Interviewer: The starting design is a 93-residue minibinder: GEEDEELDRAYERMDEIYERLFEIARRFFRRIGINPELYSDFTYELLREIRRQLEREGVIIDEERALELLRRLLRENEPRWRRRSRRARRRAR

Its target is a transcriptional repressor from Oscillospiraceae: MKENYQTRQGALILKTLQTLAGPVTAEALCAILQEQKVSKATVYRHLERLTAAGQVRRFTPAEGAAACYQYTGDHHDCHLHPHMVCERCGRLFHLDCSQLQSLSEHIREHHGFIVDYKNTILYGVCAACAQKEAHP

How does the binder sit?

Designer: Every structure and outcome here is predicted, not measured. The binder's first helix runs past target Tyr5 and along target Ser39 to Arg45. Its second meets target Tyr44, Glu48 and the loop around Ala66, while its third reaches target Glu63 and Gly64.

Interviewer: Binder Asp15 hydrogen-bonds to target Thr42 and forms a salt bridge with target Arg45, while binder Glu55 makes no lasting contact. Would p.Asp15Leu with p.Glu55Asp make the binder better?

Designer: Probably not; it looks far worse, with no reliable placement on the target. Leucine can make neither polar interaction, a likely cause, though the mutations aren't separated.

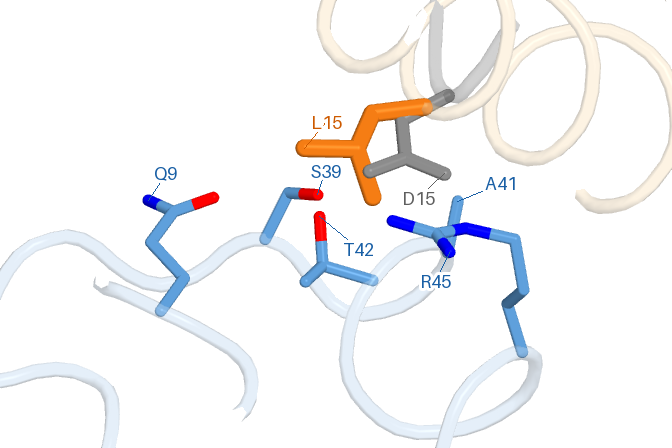
Binder p.Asp15Leu overlaid on the earlier pose, with the old side chain gray, the new one orange, and target residues including Thr42 and Arg45 blue. Here and below, any dashes link polar atoms that lie close in one sampled model; the text counts only contacts that most of the models share.

Interviewer: Binder Tyr11 rests against target Tyr5 and Thr7, and binder Leu38 grazes target Gly64. Does p.Tyr11Trp with p.Leu38Asn leave binding intact?

Designer: No, it severely impairs predicted binding, and no convincing complex emerges. Tryptophan may be too bulky, or asparagine too polar to replace leucine.

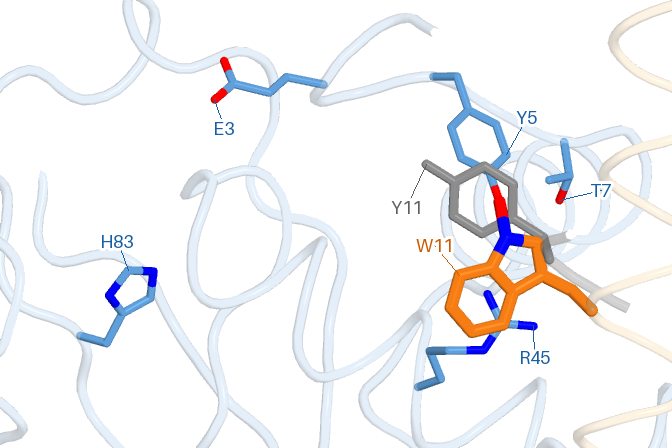
Binder p.Tyr11Trp near target Tyr5, Thr7 and Arg45.

Interviewer: Binder Glu19 hydrogen-bonds to target Ser39 and the backbone of target Ala41, while binder Glu37 just brushes target Ala66. What is the expected affinity change for p.Glu19Arg with p.Glu37Trp?

Designer: A large decrease, with the docking uncertain. Arginine cannot accept hydrogen bonds as glutamate does, which could explain it, although tryptophan may contribute.

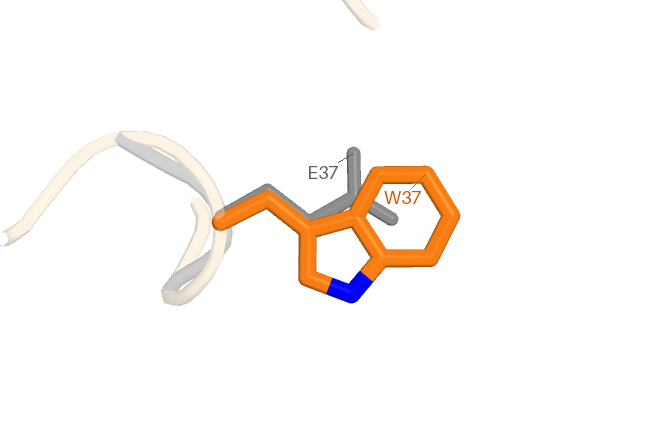
Binder p.Glu37Trp on the earlier pose, with no target residue near enough to draw.

Interviewer: Binder Ser40 touches target Tyr44, and binder Arg51 pairs with target Glu48. What's the binding outcome of p.Ser40Glu with p.Arg51Ile?

Designer: A large predicted reduction, without a settled pose. Glutamate might crowd a space suited to serine, and isoleucine gives up a salt bridge. Either could be responsible.

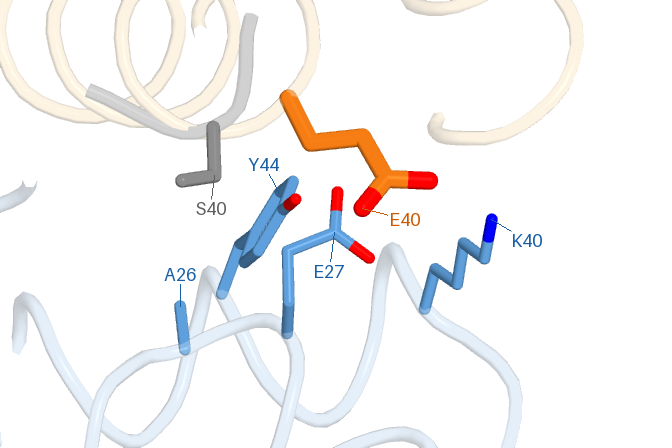
Binder p.Ser40Glu on the earlier pose, near target Ala26, Glu27, Lys40 and Tyr44.

Interviewer: Binder Ile61 lies in a loop with no persistent target contact. Would p.Ile61Ala make the binder better?

Designer: Probably not; it looks unchanged, so it isn't kept. Alanine stays off the target too. Elsewhere, binder Tyr11 and Tyr44 gain some packing and binder Asp15 loses some, to no evident effect.

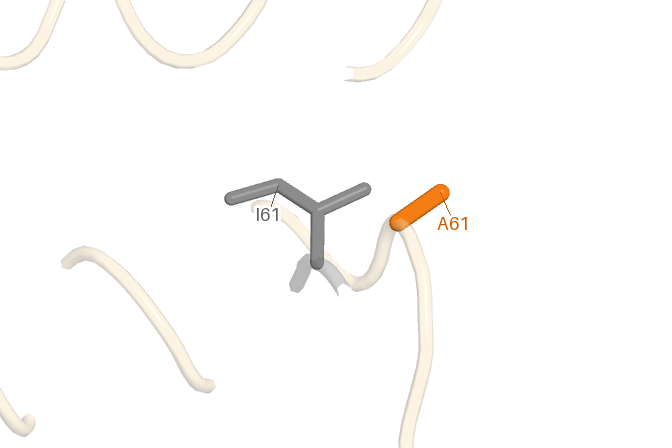
Binder p.Ile61Ala, with no target residue close by.

Interviewer: Binder Leu67, in the third helix, also lacks a regular target partner. Does p.Leu67Arg leave binding intact?

Designer: Yes, essentially untouched in the prediction, presumably because arginine doesn't engage the target either. The starting sequence remains the working design.

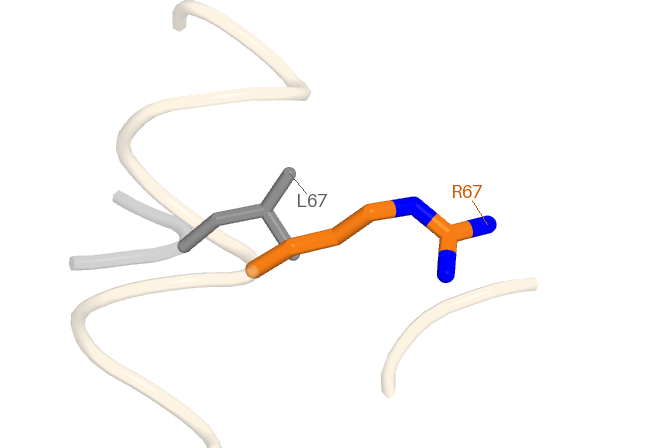
Binder p.Leu67Arg, with no target residue in view.

Interviewer: Binder Leu47, in the second helix, lies against target Tyr44 and Glu48. What is the expected affinity change for the p.Leu47Ala mutant?

Designer: A steep decrease, leaving no dependable binding mode. Alanine is probably too small to fill the space between the binder and that target helix.

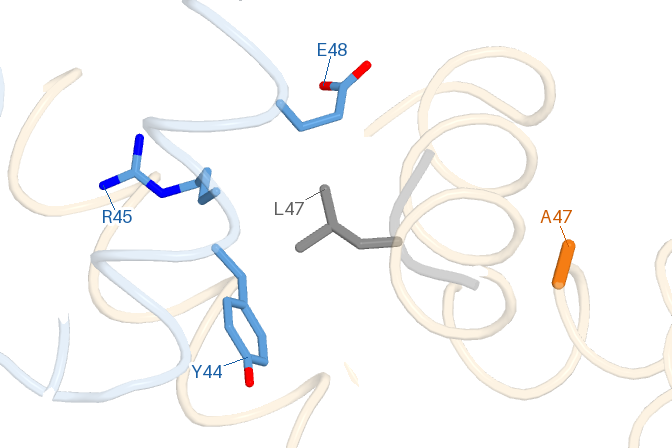
Binder p.Leu47Ala on the earlier pose, facing target Tyr44, Arg45 and Glu48.

Interviewer: Binder Phe22, in the first helix, presses against target Ala41 and Tyr44. What's the binding outcome of p.Phe22Gln?

Designer: A sharp computed reduction, and the binder finds no clear seat. A methyl group and an aromatic ring offer a largely nonpolar surface, which glutamine's amide likely suits poorly.

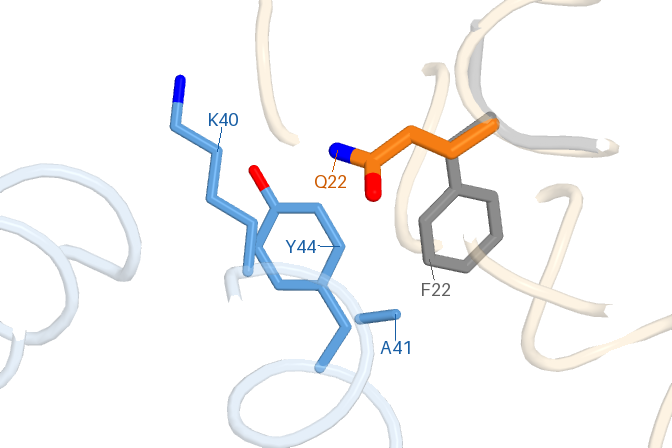
Binder p.Phe22Gln on the earlier pose, beside target Lys40, Ala41 and Tyr44.

Interviewer: In the third helix, binder Arg87 forms a salt bridge with target Glu63, and binder Arg91 hydrogen-bonds to that residue's backbone. Would p.Arg87Ser with p.Arg91Ile make the binder better?

Designer: Probably not; it looks about the same and isn't retained. Serine lets go of the target, while isoleucine meets target Ala62 and Ala65. The pose shifts, shedding several contacts with target Tyr5. The arginines' polar links therefore seem replaceable.

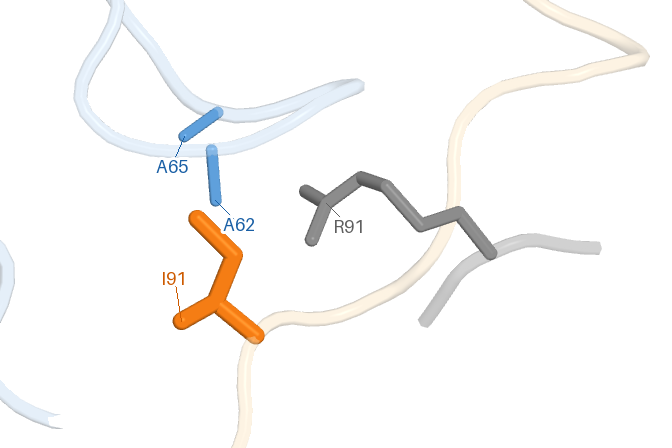
Binder p.Arg91Ile by target Ala62 and Ala65, with the old binder overlaid on the new pose.

Interviewer: Take binder Phe22, against target Ala41 and Tyr44, and binder Arg51, paired with target Glu48. Does p.Phe22Glu with p.Arg51Ile leave binding intact?

Designer: No, modelled binding suffers badly, with no trustworthy pose. Burying a charge on that nonpolar patch is probably costly, though the missing salt bridge may also matter.

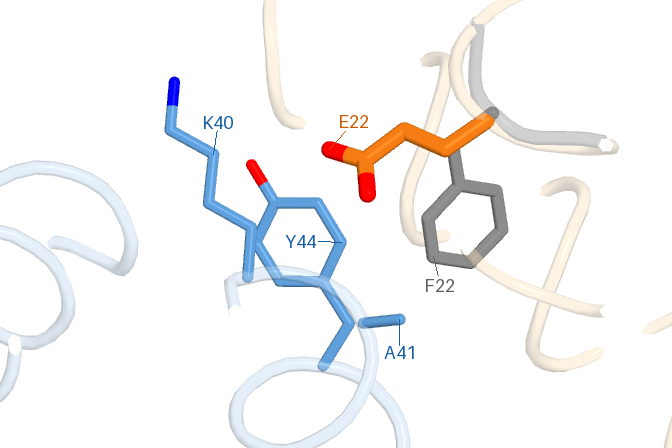
Binder p.Phe22Glu on the earlier pose, near target Lys40, Ala41 and Tyr44.

Interviewer: Back to binder Asp15 and its target partners, Thr42 and Arg45. What is the expected affinity change for p.Asp15Gln alone?

Designer: A large decrease, with the complex unresolved. Glutamine is polar, but longer and neutral. Together with the leucine mutant, this suggests the site prefers a short, negatively charged side chain.

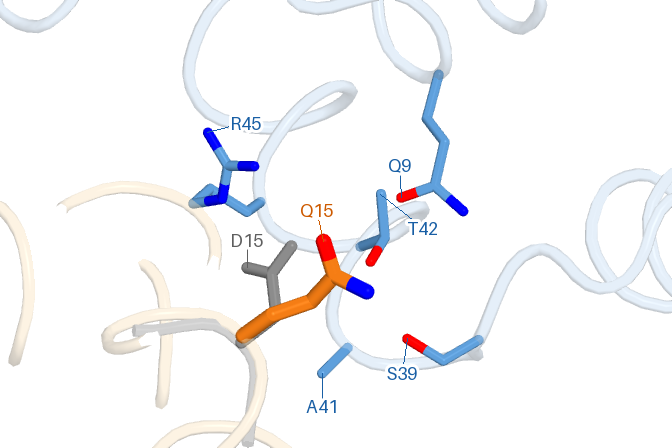
Binder p.Asp15Gln on the earlier pose, near target Thr42 and Arg45.

Interviewer: Binder Leu38, in the second helix, only skims target Gly64. What's the binding outcome of p.Leu38Ser?

Designer: A major predicted reduction, with no credible placement. So slight a contact doesn't explain that. Leucine may support the binder's own fold, which would also fit the asparagine mutant.

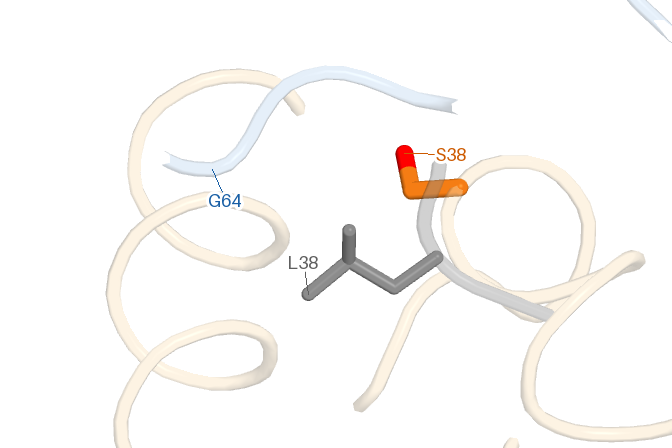
Binder p.Leu38Ser beside target Gly64.

Interviewer: Binder Asp41 nestles against target Ala66 and Ala67, hydrogen-bonding to the latter's backbone, and binder Arg51 bridges to target Glu48. Would p.Asp41Pro with p.Arg51Ile make the binder better?

Designer: Probably not; it looks much worse, and its position is uncertain. Proline removes the carboxylate and may distort the helix. Since p.Arg51Ile hasn't appeared alone, its share is unknown.

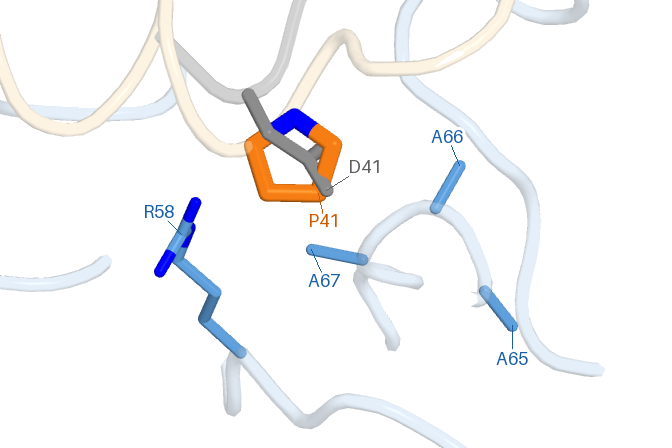
Binder p.Asp41Pro on the earlier pose, near target Arg58, Ala66 and Ala67.

Interviewer: Binder Asp4 hydrogen-bonds through its backbone to target Tyr5, and binder Arg48 leans on target Glu48. Does p.Asp4Glu with p.Arg48Asp leave binding intact?

Designer: No, it impairs predicted binding, and no firm pose results. Aspartate may repel target Glu48, though neither mutation is isolated.

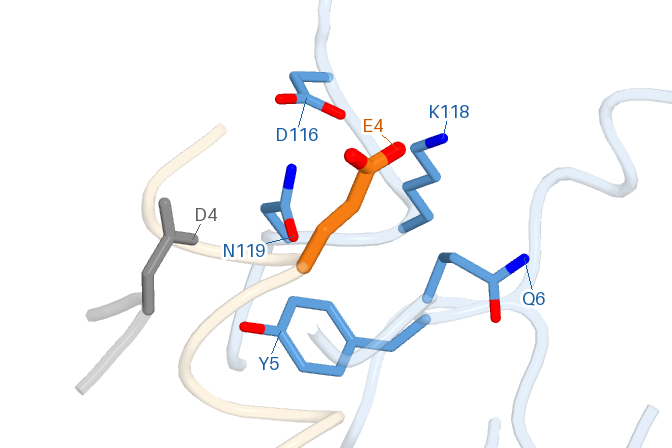
Binder p.Asp4Glu on the earlier pose, near target Tyr5 and Gln6.

Interviewer: Binder Asp8, in the first helix, touches and hydrogen-bonds to target Tyr5. What is the expected affinity change for the p.Asp8Glu mutant?

Designer: An increase, making this the working design. Glutamate lies against target Gln6, and the pose shifts, releasing target Tyr5. Binder Tyr11 now meets target Arg45, binder Asp15 meets target Ala41, and binder Tyr44 meets target Tyr44. The longer side chain may let the binder settle more closely onto that target helix.

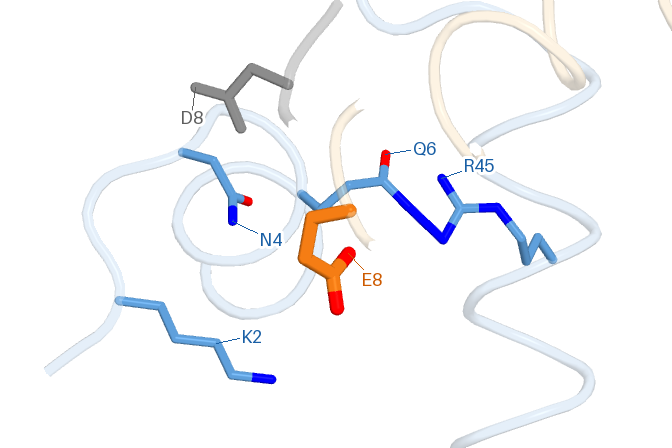
Binder p.Asp8Glu near target Asn4 and Gln6, with the old binder overlaid on the new pose.

Interviewer: Binder Phe22 contacts target Ala41 and Tyr44, and binder Thr43 touches that same tyrosine from the second helix. What's the binding outcome of p.Phe22Leu with p.Thr43Glu?

Designer: A large predicted improvement, so both are kept. Leucine still rests on target Tyr44, while glutamate both touches it and hydrogen-bonds to it. Binder Arg26 gains a salt bridge with target Glu27 and binder Leu38 reaches target Ala66, though binder Leu47 leaves the tyrosine. The pair plausibly satisfies both the tyrosine's ring and its hydroxyl, but neither mutation can take sole credit.

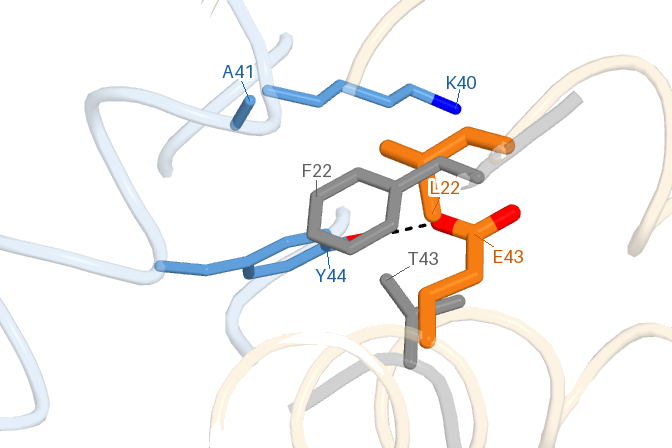
Binder p.Phe22Leu and p.Thr43Glu with target Lys40, Ala41 and Tyr44.

Interviewer: Which design comes out best overall?

Designer: The one carrying p.Asp8Glu, p.Phe22Leu and p.Thr43Glu, predicted to bind far better than the start through a confidently modelled interface: GEEDEELERAYERMDEIYERLLEIARRFFRRIGINPELYSDFEYELLREIRRQLEREGVIIDEERALELLRRLLRENEPRWRRRSRRARRRAR

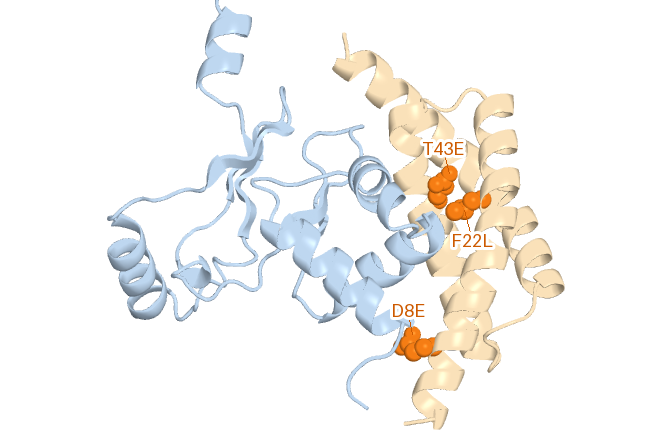
The final complex, with the target pale blue, the binder pale orange and the mutated side chains as orange spheres.

Interviewer: What does this target want from a binder?

Designer: The predictions favor a grip on the target helix from Lys40 to Glu48. On the polar side, that means binder Asp15 facing target Thr42 and Arg45, and probably binder Glu19 at target Ser39. They also favor sizeable nonpolar side chains at binder positions 22, 38 and 47, glutamate at 8, and, alongside binder Leu22, glutamate at 43 to hydrogen-bond with target Tyr44.

In the final model, binder Tyr44 packs broadly, binder Asp41 holds the backbone of target Ala67, and binder arginines surround target Glu48, though their individual contributions are untested. Binder positions 61, 67, 87 and 91 look tolerant. The predictions argue against neutralizing binder Asp15, shrinking binder Leu47, or putting polar side chains at binder positions 22 and 38, and more tentatively against placing an acid beside target Glu48.